# Side-chain replacements in a minibinder against an AsnC/Lrp protein

The target was the transcription regulator AsnC/Lrp ligand binding domain-containing protein.

Target sequence: MIKAYILVKTRVGKLEKVLQKARELKNVESIAVVTGDCDLIVKVKVRDTEQLLQLTDELQTIDGIRQTTTHVIEKEITL

Starting binder: GVEVTPGAIPTDDGTLLLIASVIPDGDKELFRPVLNALEDVAAELTDGTTPDEHARLVRAKVDKVFAENS

The two are predicted to dock like this:
Amino acid sequence: MIKAYILVKTRVGKLEKVLQKARELKNVESIAVVTGDCDLIVKVKVRDTEQLLQLTDELQTIDGIRQTTTHVIEKEITL
Amino acid sequence: GVEVTPGAIPTDDGTLLLIASVIPDGDKELFRPVLNALEDVAAELTDGTTPDEHARLVRAKVDKVFAENS
């Protein structure tokens, strides 16, 4: 089981369209609309590497996506 | 190509996330072996792993991927 946050920058005027399309993807746990260096934070949980590749590929092909960055969670440590 | 940056993010509920940031600019052919290497990193981590130990392991395994795919 692999968890990741995918940070998305959208093209001007495309945020709502991208959000609508991103909500249709499988294995997306949540989407936050944010301000700052990116526009969306997409939290994902997939079975394996191949599912993550497929999901990022589907996300990146949505019209209006300018850039994505994937933060793969390697370990969660309770302090 | 693909850039991989190890990091550590504390959360509000007192956990520490050891992460590897992957920027998939351009070269998807490297994305699969990088993700496989990051799975190998995850398998070696323990609750005692420090951010520095994690970062060194990420760099070691990812550098090997880049060397093998250059």
């Amino acid at each position: 089981m692999i968890k990741a946050y995918i940070l998305v920058k959208t093209r001007v005027g495309k945020l709502e369209k991208v959000l609508q399309k991103a909500r249709e993807l499988k294995n997306v746990e949540s989407i936050a609309v944010v301000t700052g260096d990116c526009d969306l934070i997409v939290k994902v949980k997939v079975r394996d590497t191949e599912q993550l590749l497929q999901l990022t590929d589907e996300l990146q092909t949505i019209d209006g996506i300018r850039q994505t960055t994937t933060h793969v969670i390697e370990k969660e440590i309770t302090l | 190509g693909v850039e991989v940056t190890p990091g550590a993010i504390p959360t509000d509920d007192g956990t520490l996330l050891l992460i590897a940031s992957v920027i998939p600019d351009g070269d998807k052919e490297l994305f699969r072996p990088v993700l496989n290497a990051l799975e190998d990193v995850a398998a070696e981590l323990t609750d005692g792993t420090t951010p520095d130990e994690h970062a060194r392991l990420v760099r070691a395994k990812v550098d090997k991927v880049f060397a093998e795919n250059s």

None of these binders was made or assayed, so all structures and binding effects are predictions.

## The first helix and the paired strand

The first round changed binder phenylalanine 31 to tyrosine, in the first helix, and glycine 48 to glutamate, in a loop. The modelled interface improved, and this design became the template for further replacements. Tyr31 lay against target Leu53 and Thr56, as phenylalanine had, while Glu48 made no lasting target contact. The contacts therefore did not explain the gain.

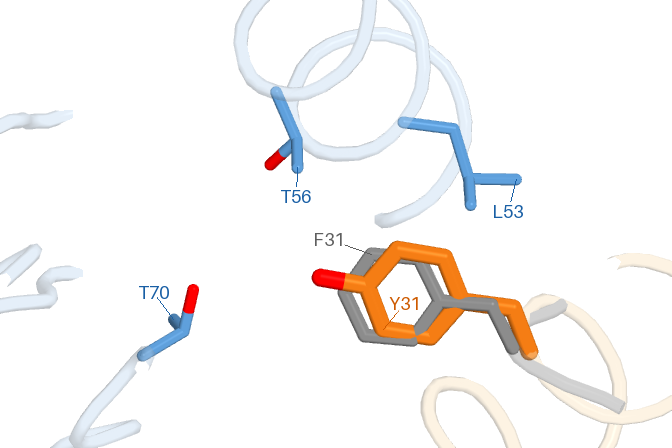
Phenylalanine 31 to tyrosine, with the old side chain in gray, the new one in orange and target Leu53, Thr56 and Thr70 in blue. Each close-up shows one of several predicted models, with close polar atoms joined by dashes; only those that persist from model to model count as bonds in the text.

Next came leucine 18 to valine in the binder's second strand, with lysine 28 to phenylalanine and leucine 38 to methionine in its first helix. Computed binding went down sharply. Val18 preserved the backbone pairing with target Glu74 and Lys75, but Phe28 gave up a salt bridge to target Asp57, and Met38 only grazed target Val72 and Glu74. The lost charge pair and looser helix packing probably outweighed some new contacts along the strand.

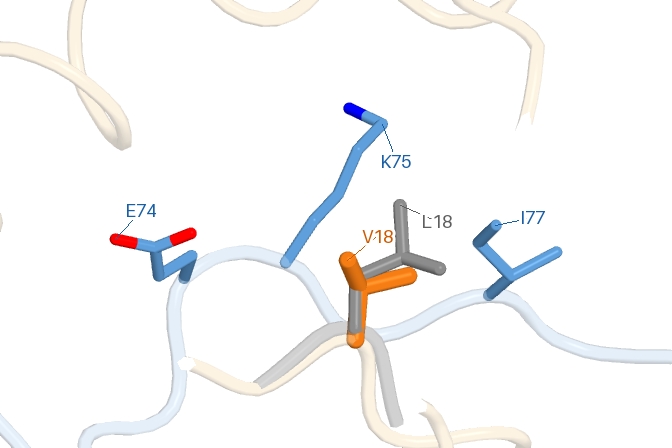
Leucine 18 to valine, with target Glu74, Lys75 and Ile77.

Changing binder alanine 20 to leucine and glutamate 39 to aspartate brought a large predicted loss. No reliable bound arrangement emerged. In the template, Ala20 paired its backbone with target Val72 and sat against target Glu74, whereas Glu39, on the helix, made only marginal contact. Leucine may have been too bulky for that strand position.

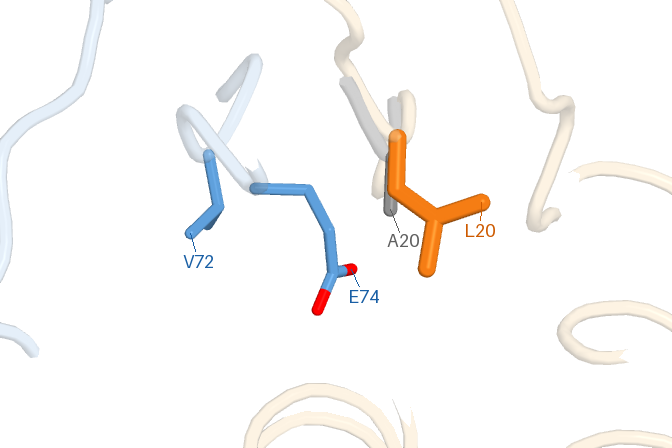
Alanine 20 to leucine, with target Val72 and Glu74.

A binder combining isoleucine 23 to leucine, alanine 42 to phenylalanine and aspartate 47 to arginine came out far behind in the prediction. It could not be placed with confidence. Arginine put a positive charge where the loop had formed a salt bridge with target Lys75, and phenylalanine may have crowded target Glu74. Altered strand packing on target Thr69 could also have contributed.

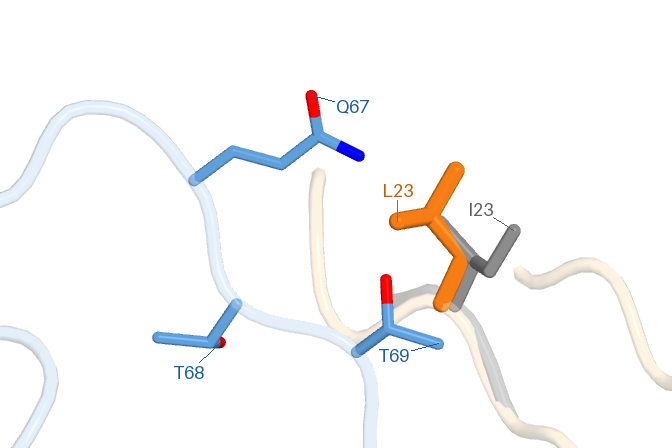
Isoleucine 23 to leucine, with target Gln67, Thr68 and Thr69.

With binder leucine 16 to phenylalanine and aspartate 47 to leucine, predicted affinity was much lower. The binding geometry was uncertain. Leu16 had paired with the backbone of target Ile77 and rested on target Leu79, where a rigid ring might fit poorly. Leucine at 47 also removed the charge that complemented target Lys75.

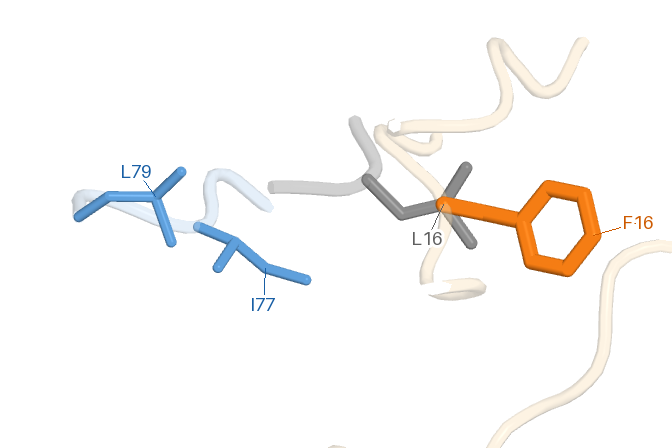
Leucine 16 to phenylalanine, with target Ile77 and Leu79.

Binder leucine 16 to methionine, together with glutamate 39 to aspartate, left computed binding about level, and the template was retained. Flexible Met16 reproduced leucine's contacts, and Asp39 packed against target Thr49. This tolerance of aspartate suggested that Leu20 had been the main problem in the earlier pair.

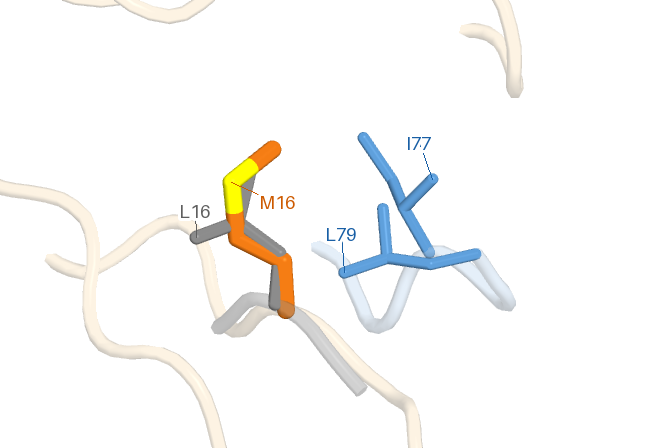
Leucine 16 to methionine, with target Ile77 and Leu79.

## The surface around target Thr49 and Gln60

The following round changed asparagine 36 to valine and leucine 38 to serine, both in the binder's first helix. The modelled interface deteriorated severely, leaving no dependable complex. Valine could not supply asparagine's hydrogen bond to target Thr49, and small, polar serine was unlikely to fill leucine's space beside target Val72 and Glu74.

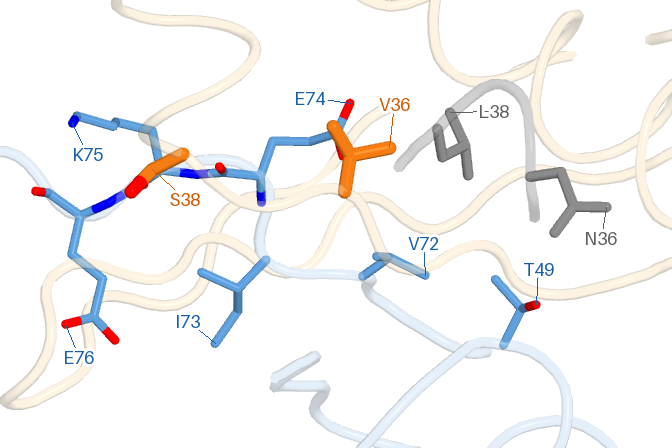
Leucine 38 to serine and asparagine 36 to valine, overlaid on the template's pose near target Thr49, Val72 and Glu74.

Binder proline 24 to tyrosine and glutamate 39 to glutamine produced a predicted gain, and both were carried forward. At the end of the second strand, proline had scarcely reached the target, but Tyr24 made a hydrogen bond to target Asp57 and, through its backbone, another to target Gln60. Neutral Gln39 settled against target Ile2 and Thr49, perhaps more easily than an acid could near target Asp48. Binder Tyr31 also acquired a hydrogen bond to target Thr56. Neither replacement could be credited alone.

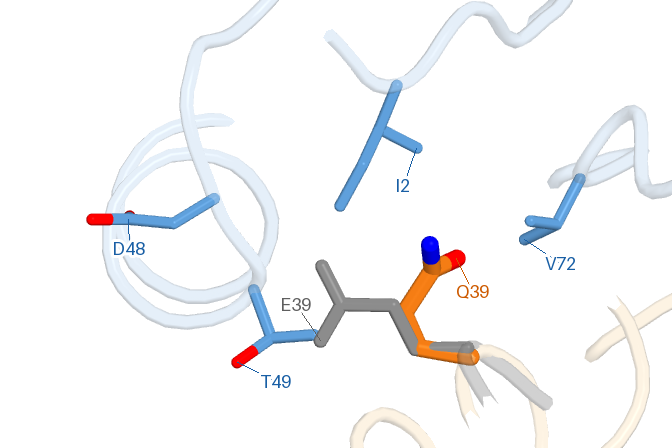
Glutamate 39 to glutamine, with target Ile2, Asp48, Thr49 and Val72.

On this new template, glycine 14 to leucine, arginine 32 to glycine and leucine 35 to phenylalanine sent computed binding steeply down. The binder's position was unresolved. Glycine removed a salt bridge to target Glu50 and probably destabilized the helix. The other replacements added bulk where Gly14 had paired with target Leu79 and where Leu35 had nestled among target Thr49, Leu52 and Leu53.

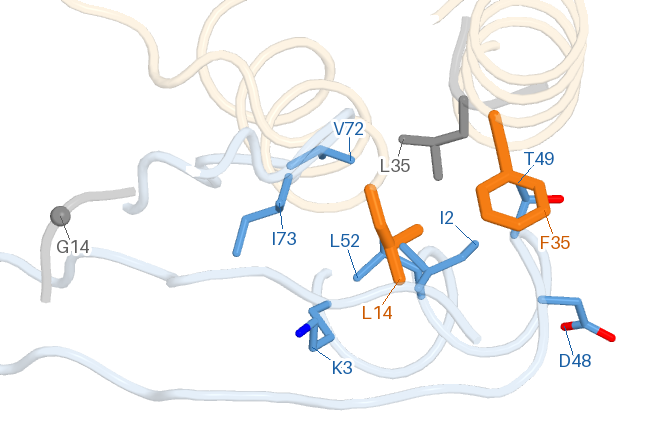
Leucine 35 to phenylalanine and glycine 14 to leucine, overlaid on the template's pose with target residues including Ile2, Thr49 and Leu52.

## Along the target's strands

After binder isoleucine 19 to phenylalanine and alanine 42 to arginine, predicted affinity was lower. Phe19 still lay on target His71 and Ile73, and Arg42 stayed against target Glu74 while adding a hydrogen bond to the backbone of target Met1. These contacts offered no clear reason for the decline.

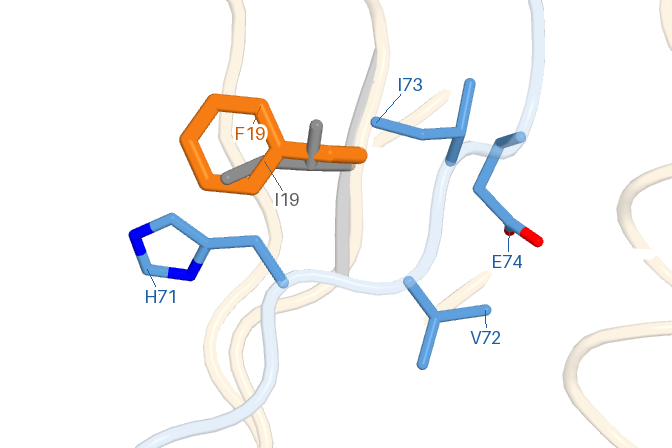
Isoleucine 19 to phenylalanine, with target His71 through Glu74.

Binder isoleucine 23 to lysine, threonine 46 to aspartate and histidine 54 to tryptophan together gave a large predicted loss. Lys23 kept the packing on target Thr69, and loop residue 46 remained peripheral. In the second helix, Trp54 lost histidine's hydrogen bond to target Glu74. Binder Val41 and Leu45 also lost contact with that glutamate, although Gln39 gained a hydrogen bond to it. The larger ring plausibly disrupted this cluster.

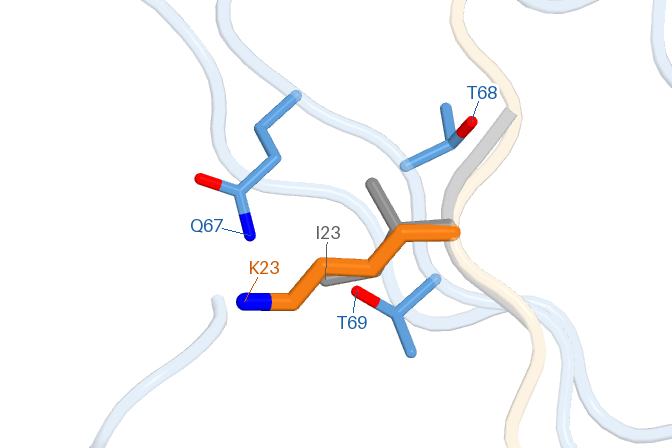
Isoleucine 23 to lysine, with target Gln67, Thr68 and Thr69.

The prediction was essentially unchanged by binder valine 22 to isoleucine and threonine 49 to isoleucine, and neither was kept. Ile22, beta-branched like valine and similarly suited to a strand, maintained backbone pairing with target Thr70. The binder's loop residue 49 merely brushed target Ile77 in either form.

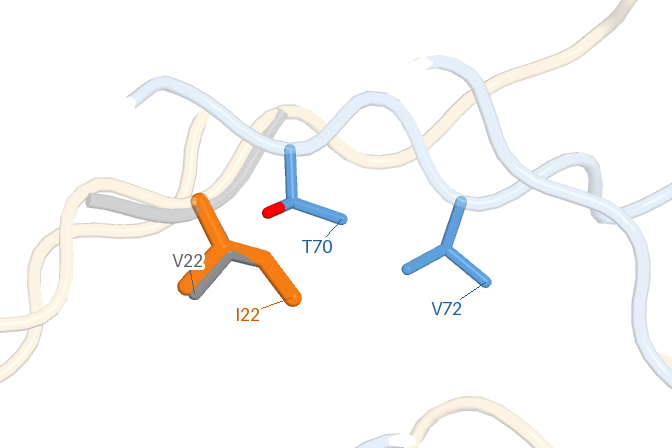
Valine 22 to isoleucine, with target Thr70 and Val72.

Pairing isoleucine 23 to lysine with tyrosine 31 to phenylalanine left the binder about even with the template in the prediction, so the template stood. Lys23 again rested on target Thr69, making it an unlikely cause of the earlier loss. Phe31 retained the ring packing on target Leu53 and Thr56, and the missing hydrogen bond to Thr56 appeared dispensable here.

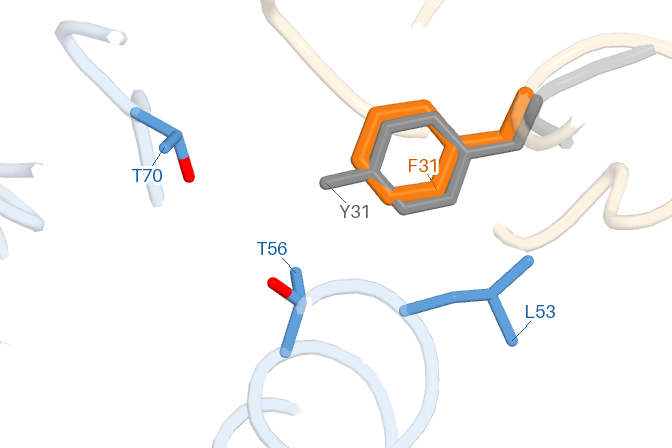
Tyrosine 31 to phenylalanine, with target Leu53, Thr56 and Thr70.

With binder glycine 14 to tryptophan and glutamine 39 to tyrosine, the modelled interface deteriorated greatly. No trustworthy placement was found. Large aromatic groups may have disturbed the backbone pairing at target Leu79, overfilled the space by target Ile2 and Thr49, or both.

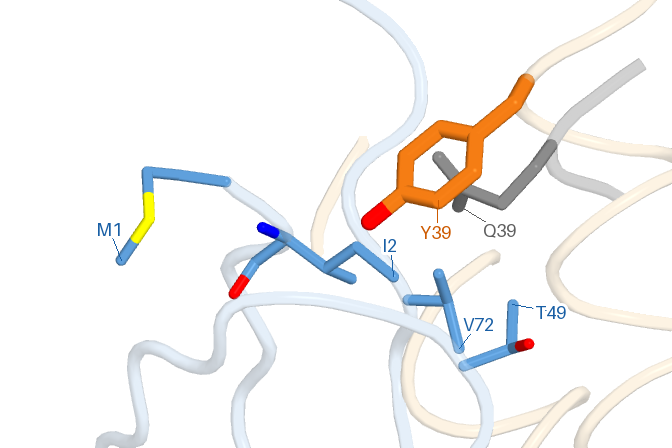
Glutamine 39 to tyrosine, overlaid on the template's pose near target Met1, Ile2, Thr49 and Val72.

Another round changed proline 10 to leucine and threonine 11 to glutamate in the binder's first strand, and threonine 15 to valine in its second. Computed binding went up, and all three entered the template. Positions 10 and 11 had lacked stable contacts, but Glu11 now formed a hydrogen bond to target Tyr5, and Leu10 lightly touched target Leu79. Val15 exchanged threonine's glancing contacts for packing on target Glu76, and binder Leu17 reached target Tyr5. The broader interface may explain the shared gain, possibly helped by removing proline from a strand.

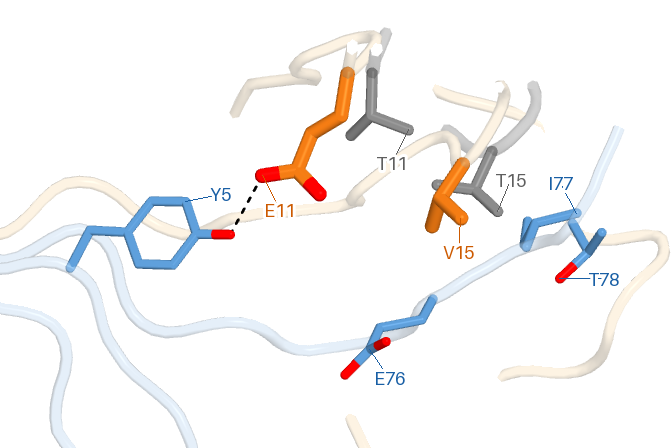
Threonine 15 to valine and threonine 11 to glutamate, with target Tyr5, Glu76, Ile77 and Thr78.

## The target helix around Asp57

Binder aspartate 25 to arginine, in a loop, combined with tyrosine 31 to phenylalanine, came out behind in the prediction. Arg25 only skimmed target Gln60 and Gln67, Phe31 lacked the hydrogen bond to target Thr56, and binder Leu17 left target Tyr5. Since Phe31 had been tolerated before, the charge reversal or the changed template may have made the difference.

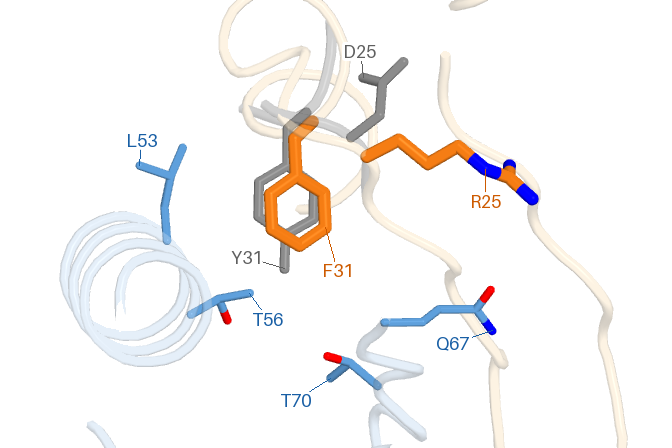
Tyrosine 31 to phenylalanine and aspartate 25 to arginine, with target Leu53, Thr56, Gln67 and Thr70.

Returning binder tyrosine 24 to proline and glutamine 39 to glutamate made predicted affinity far lower. The complex was no longer well defined. Proline has no backbone amide hydrogen and probably could not keep the bond to target Gln60, while glutamate restored a charge beside target Ile2 and Thr49. The direction agreed with the pair's earlier gain, but the size was unexplained, since the starting binder had docked with both residues.

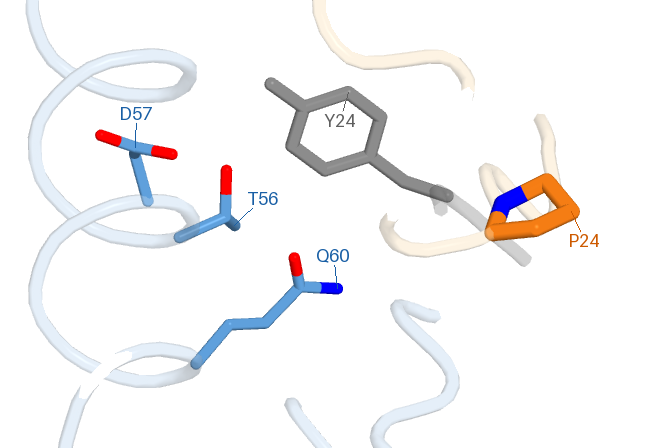
Tyrosine 24 to proline, overlaid on the template's pose near target Thr56, Asp57 and Gln60.

Binder valine 22 to glutamine and lysine 28 to histidine led to a heavy predicted loss. No convincing binding mode remained. Histidine, shorter and mostly neutral, was unlikely to sustain lysine's salt bridge to target Asp57. Glutamine may also have supported the strand opposite target Thr70 less well than valine or isoleucine.

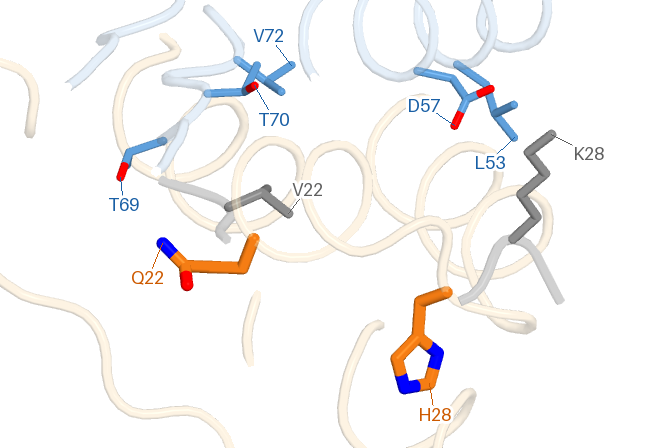
Valine 22 to glutamine and lysine 28 to histidine, overlaid on the template's pose near target Leu53, Asp57 and Thr70.

When the binder received leucine 10 to valine and lysine 28 to asparagine, computed binding fell a long way. Neither new residue held a target contact, so lysine's salt bridge to target Asp57 and its packing on target Leu53 disappeared. Binder Glu11, Gly14 and Val15 also lost contacts, although Asp12 engaged target Tyr5 and Lys43. This suggested a wider shift of the interface.

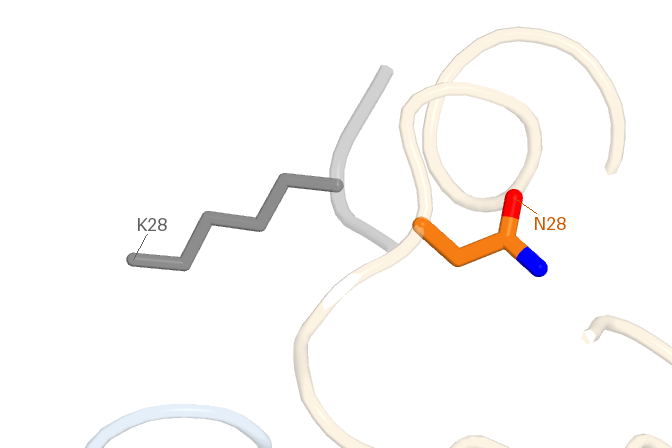
Lysine 28 to asparagine, with the template binder overlaid on the new pose and no target residue drawn.

## What the target favored

The best design came out far ahead of the starting binder in the prediction. It carried Leu10, Glu11, Val15, Tyr24, Tyr31, Gln39 and Glu48.

Final binder: GVEVTPGAILEDDGVLLLIASVIYDGDKELYRPVLNALQDVAAELTDETTPDEHARLVRAKVDKVFAENS

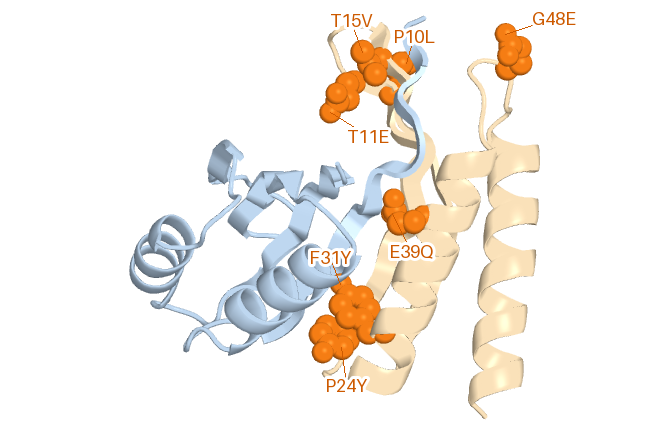
The final complex, with the target in pale blue, the binder in pale orange and side chains that differ from the start as orange spheres.

The predictions favored a binder strand whose positions 14, 16, 18, 20 and 22 paired with the target backbone between Thr70 and Leu79. The better designs kept glycine at 14, leucine or methionine at 16, leucine at 18, alanine at 20 and a beta-branched residue at 22, while position 23 accepted isoleucine or lysine. Predicted gains accompanied added contacts at the edges, from Glu11 to target Tyr5, Val15 to target Glu76 and Tyr24 to target Gln60.

On the binder's first helix, the favored pattern was an aromatic ring at 31, leucines at 35 and 38, and neutral amides at 36 and 39. Binder Lys28, Arg32 and Asp47 complemented the charges of target Asp57, Glu50 and Lys75, respectively, and binder His54 formed a hydrogen bond with target Glu74.

The predictions disfavored designs that removed those salt bridges, most repeatedly at Lys28, or added bulk at binder positions 14, 20, 35, 42 or 54. Because every round combined replacements, these preferences at single positions remained inferences.